Interviewer: The site's most distinctive residue is an arginine on a helix of bacterial methionyl-tRNA formyltransferase, facing two acidic side chains of an 82-residue minibinder.

The target sequence: MTRIVFMGTPDFSVPVLRRIIDDGYEVIGVVTQPDRPVGRKKVLTPPPVKVEALKQGIPVYQPEKIRQKEEMEKILSLNPDLIITAAFGQILPKEILDAPKHGCINVHASLLPELRGGAPI

The starting binder: MSEEEKREELLRILVAALVEMGLYFLKRNPKDLSPEEKTRLADELFRDISRSVEVNLGVTFDEEDLKRLFREDLEEYFKRNQ

What holds them together?

Designer: The binder's first helix covers a hydrophobic patch, its second follows the target from C104 to P113, and its E20 and D73 pair with that arginine, R19. Every structure here, and every gain, loss or tie, is a computational estimate, never a measurement.

Interviewer: Each design edits the template, the best binder so far. Tell me whether R51Q affects binding.

Designer: It isn't predicted to, so the template stands. R51, on the second helix, only grazes the target's L111, and glutamine makes no lasting contact.

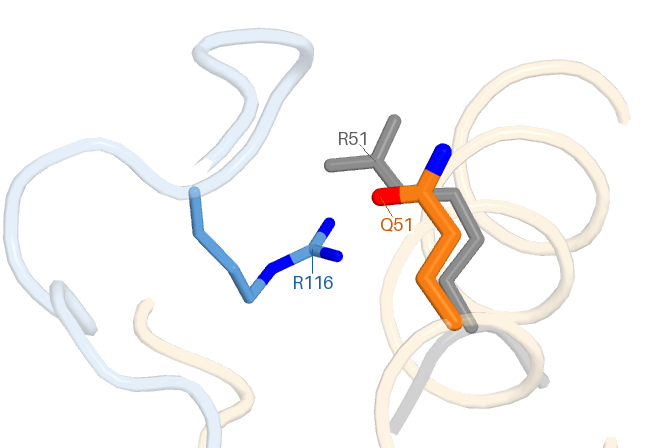
R51Q near the target's R116, with the old side chain gray, the new one orange and target residues blue. In every panel, a dashed line is a polar contact in that particular model; the text goes by what most predictions agree on, which may be fewer bonds.

Interviewer: Is L14F/E20S/F25Y/R51Q predicted to bind more weakly than the template, or more strongly?

Designer: More weakly, by prediction. On the first helix, F14 still meets the target's I105, and Y25 trades L115 for F12 and A109. Serine at 20 loses the R19 salt bridge, a plausible cost, but the binder also shifts, and no single edit can be blamed.

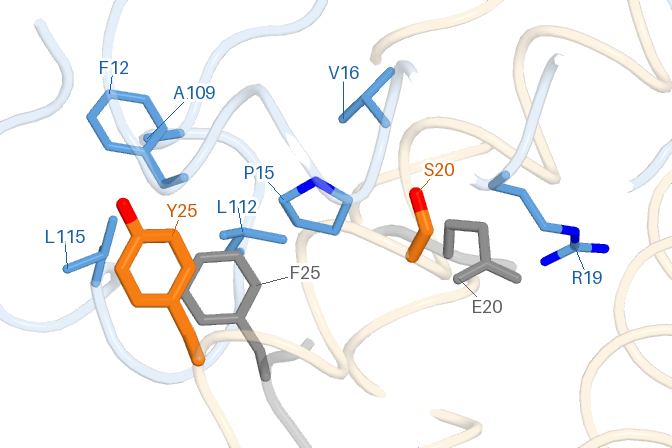
F25Y and E20S with the target's F12, P15, V16, R19, A109, L112 and L115.

Interviewer: Weaker or stronger: V19A/F25M/V55L/D73G?

Designer: Much weaker, in the model. Binder positions 19 and 55 have little contact either way, and M25 exchanges the target's L112 for F12. Glycine at 73 removes a salt bridge to R19 and may loosen the third helix. The binder moves, and the causes are entangled.

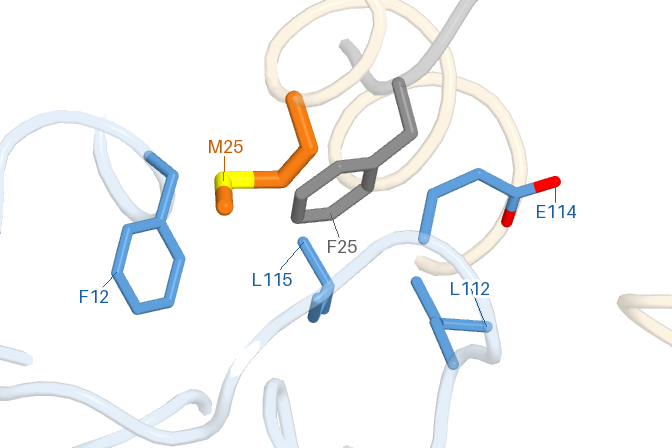
F25M with the target's F12, L112, E114 and L115.

Interviewer: Does R12M affect binding?

Designer: It seems to: predicted binding weakens. Both side chains merely brush the target's Y25 from the first helix. The binder shifts, but the local contacts don't explain the loss.

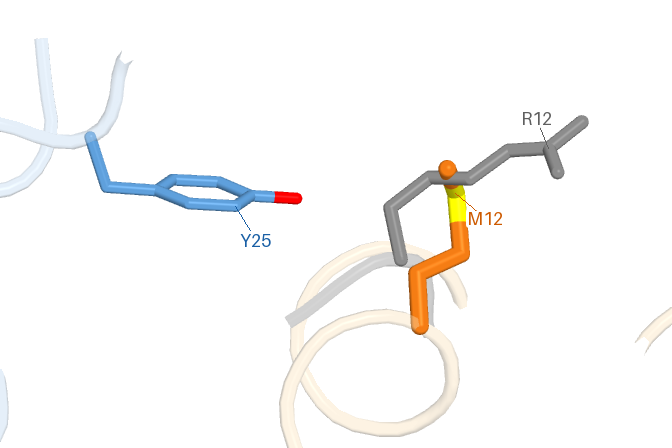
R12M beside the target's Y25.

Interviewer: Would the E54Q variant be expected to bind more weakly or more strongly?

Designer: Probably neither, so it is left out. On the second helix, glutamine keeps both the backbone pairing with the target's N106 and the hydrogen bond to H108. The charge appears dispensable.

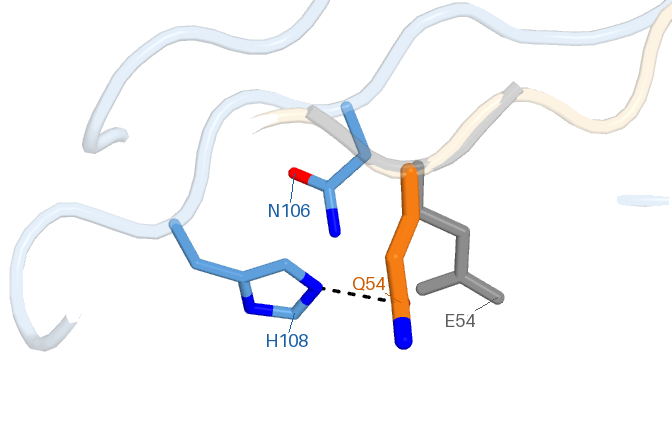
E54Q with the target's N106 and H108.

Interviewer: Weaker or stronger: D73E?

Designer: Stronger, by prediction, and it becomes the template. Glutamate keeps the R19 salt bridge, though it nears the target's acidic D23. Its extra carbon may let the binder settle differently: A17 and L18 now reach the target's V107, while S52 loses its backbone bond to H108.

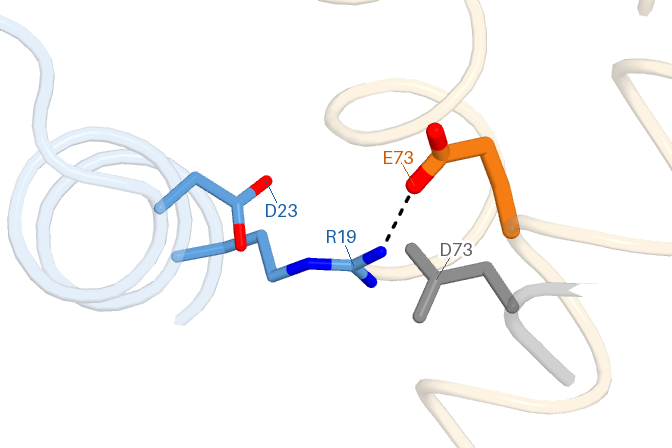
D73E with the target's R19 and D23.

Interviewer: Tell me whether E20A matters.

Designer: It seems to: computed binding weakens. Alanine still touches the target's P15 and R19, but loses V16 and the salt bridge. Glutamate probably earns its place through both reach and charge.

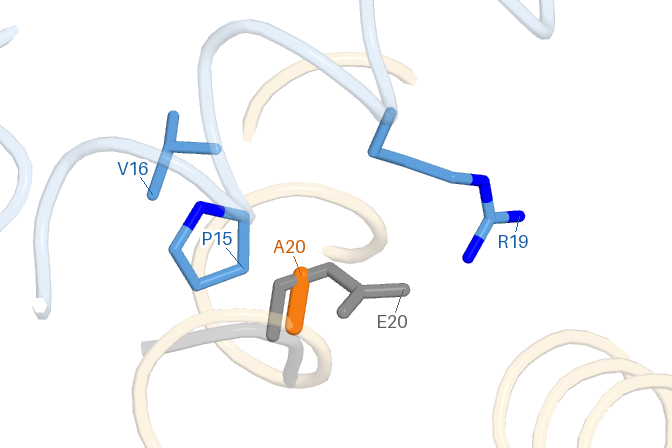
E20A with the target's P15, V16 and R19.

Interviewer: Is A17N/F25I/D48W/E73H predicted to bind more weakly or more strongly?

Designer: Far more weakly, the model suggests. N17 leaves the target's V107 for V16 and I20, putting a polar amide against hydrocarbon. H73 has a hydrogen bond to R19 in place of the salt bridge. I25 and W48 both add contacts, including L112, but the combination still loses, with no culprit isolated.

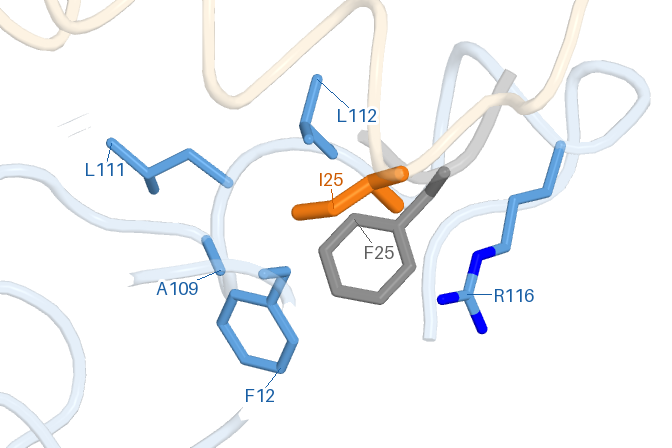
F25I with the target's F12, A109, L111, L112 and R116.

Interviewer: Weaker or stronger: K27D?

Designer: Neither, as modelled, so lysine stays. This loop residue skims the target's R116 and G117, and aspartate skims A119. Such glancing contact may explain why reversing the charge matters little.

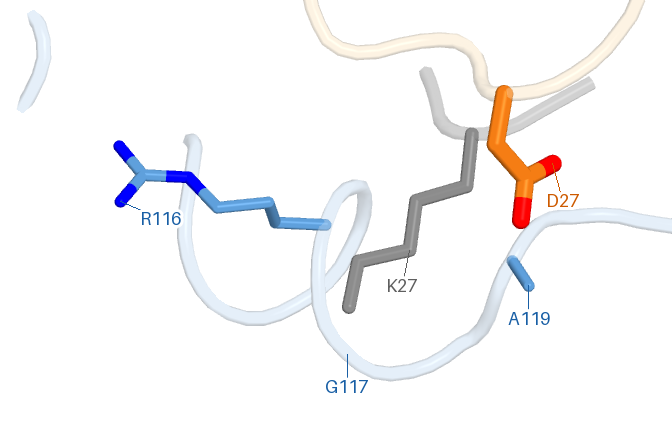
K27D with the target's R116, G117 and A119.

Interviewer: Does N56E affect binding?

Designer: It seems to: predicted binding improves, and the edit joins the template. On the second helix, glutamate keeps the hydrogen bond to the target's N106 backbone but loses I105. Elsewhere, the binder's E73 gains a backbone hydrogen bond with R19. The local contacts offer no clear reason for the gain.

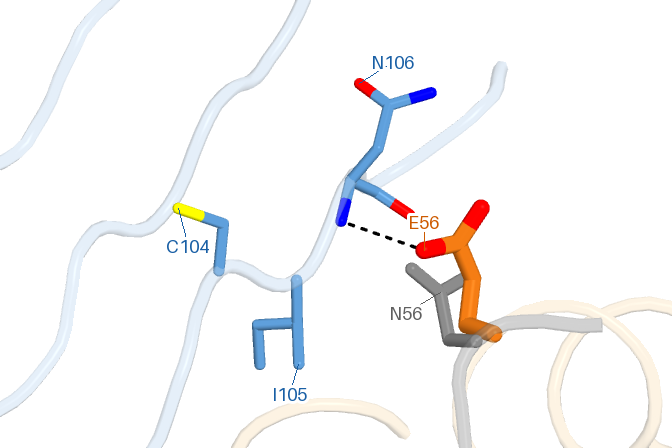
N56E with the target's C104, I105 and N106.

Interviewer: Would the K6Q variant be expected to bind more weakly or more strongly?

Designer: Probably about equally, and the template is unchanged. Either side chain rests against the target's H102 from early in the first helix, so that contact seems not to need a charge.

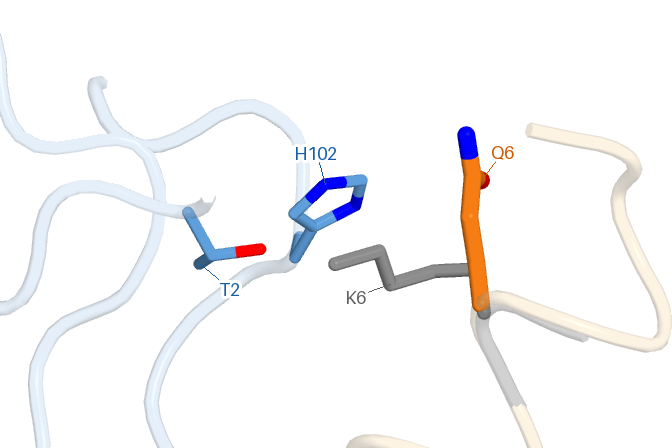
K6Q with the target's T2 and H102.

Interviewer: Weaker or stronger: A16V/F25L/E56Y/R80L?

Designer: Much weaker, by prediction. V16 brings more bulk against the target's R19, and L25 exchanges F12 and R116 for L112. Y56 gives up N106 for a backbone pairing with C104, while L80, on the third helix, loses a salt bridge to D23. Any of these could contribute.

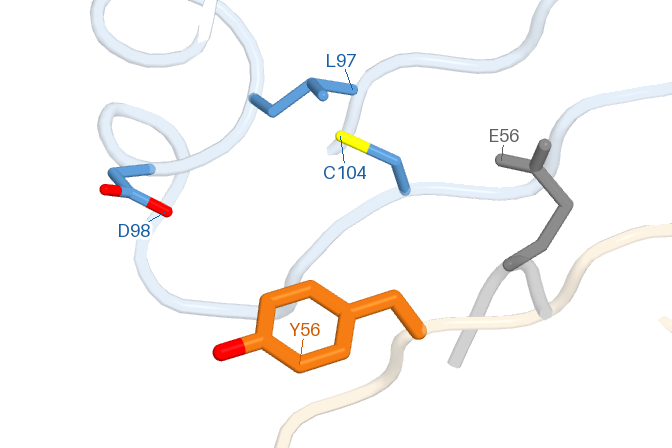
E56Y with the target's L97, D98 and C104, the old binder laid onto the new pose.

Interviewer: Tell me whether E73M affects binding.

Designer: It isn't expected to, so glutamate stays. Methionine keeps the backbone bond with the target's R19 and loses the salt bridge, but also escapes the like charge of D23. Those effects may cancel, or length may matter more than charge here.

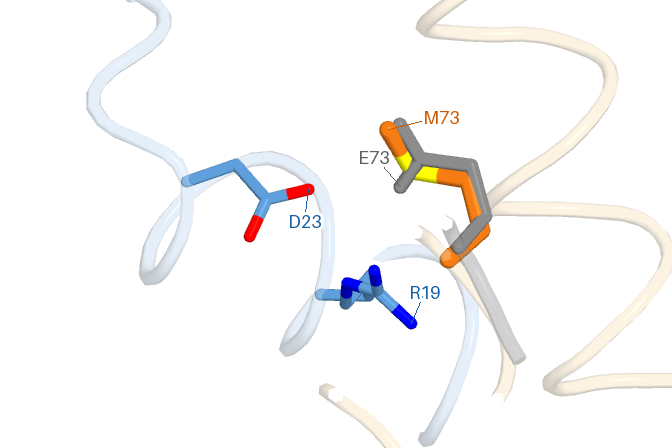
E73M with the target's R19 and D23.

Interviewer: Is L10I/G22E/S52L/V55E predicted to bind more weakly or more strongly?

Designer: More strongly, the model indicates, and all four enter the template. I10 moves from the target's L82 to H102 and I105. Where glycine hardly reached, E22 lies against A109, S110 and L115 and hydrogen-bonds to the S110 backbone. L52 gains H108, while E55 makes no stable contact. The added coverage may help, but the credit belongs to the set.

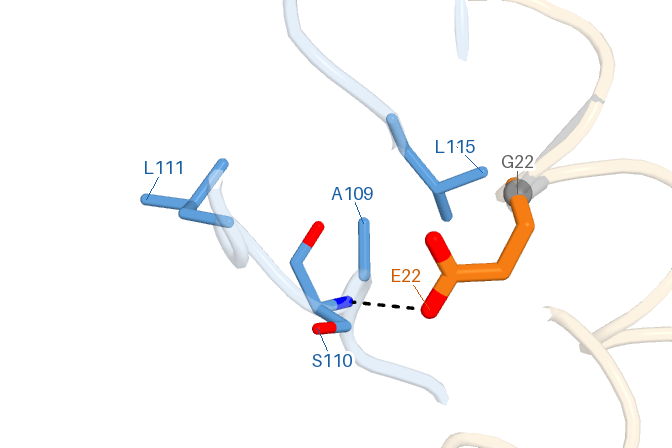
G22E with the target's A109, S110, L111 and L115.

Interviewer: Weaker or stronger: A16I?

Designer: Much weaker, as computed. Isoleucine touches the target's R19 just as alanine does, but the binder shifts, and its L18, M21 and E22 lose V107, H108 and A109 respectively. I infer that branched bulk crowds this spot, which would also fit the earlier design containing valine.

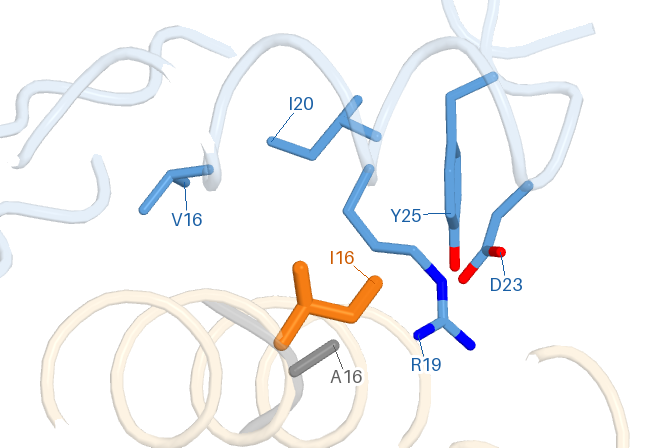
A16I with the target's V16, R19, I20, D23 and Y25.

Interviewer: Does D48E affect binding?

Designer: It doesn't appear to in the prediction, so aspartate stays. The longer side chain on the second helix forms a salt bridge with the target's R116 but leaves S110 and L112, and the binder's L52 loses H108. It looks like an even trade.

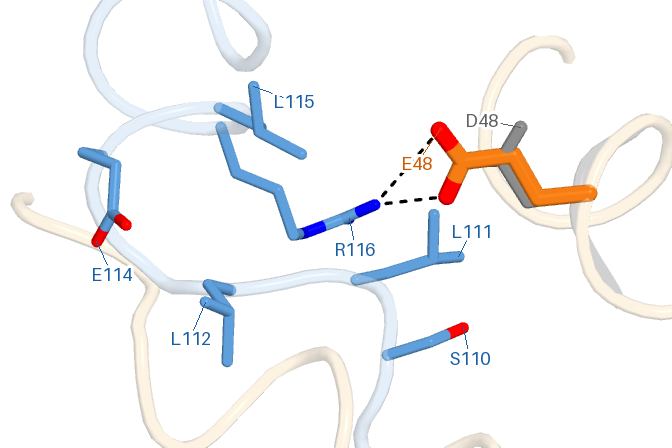
D48E with the target's S110, L111, L112, E114, L115 and R116.

Interviewer: Would the E73D variant be expected to bind more weakly or more strongly?

Designer: More weakly, by prediction. Aspartate keeps the salt bridge to the target's R19 but loses the backbone bond, and the binder's R80 loses D22 and D23. With methionine tolerated, this suggests that reach matters more than charge at 73.

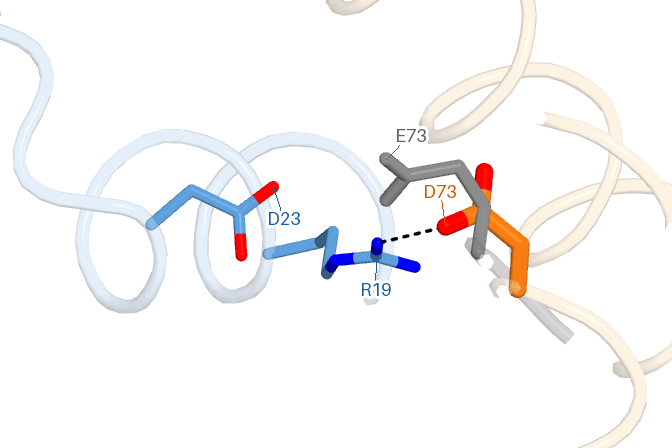
E73D with the target's R19 and D23.

Interviewer: Which design is best overall?

Designer: The one carrying L10I/G22E/S52L/V55E/N56E/D73E. It is predicted to bind far better than the starting binder, with a confidently modelled interface.

Its sequence: MSEEEKREEILRILVAALVEMELYFLKRNPKDLSPEEKTRLADELFRDISRLVEEELGVTFDEEDLKRLFREELEEYFKRNQ

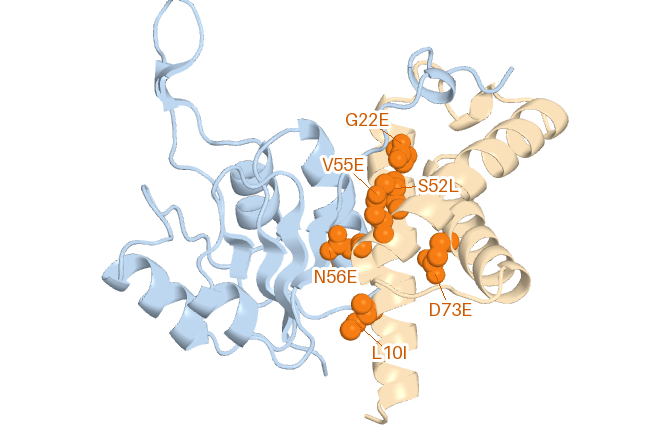
The final complex, with the target pale blue, the binder pale orange and side chains that differ from the start as orange spheres.

Interviewer: What does this target want from a binder?

Designer: The predictions favor a hydrophobic first helix, with I10, L14, A17, L18, M21 and F25 covering the target's I105, V107, A109 and F12, though none of these is varied alone. Around the target's R19, they favor small alanine at binder position 16, glutamate at 20, and a long side chain at 73, either glutamate or methionine. Along the target's stretch from N106 to S110, they favor glutamate over asparagine at 56, and E22 and L52 as part of a group.

Binder positions 6, 27, 48, 51 and 54 tolerate the replacements tried. The predictions argue against branched bulk at 16, shortening 20 or 73, and methionine in place of R12, even though that residue scarcely contacts the target.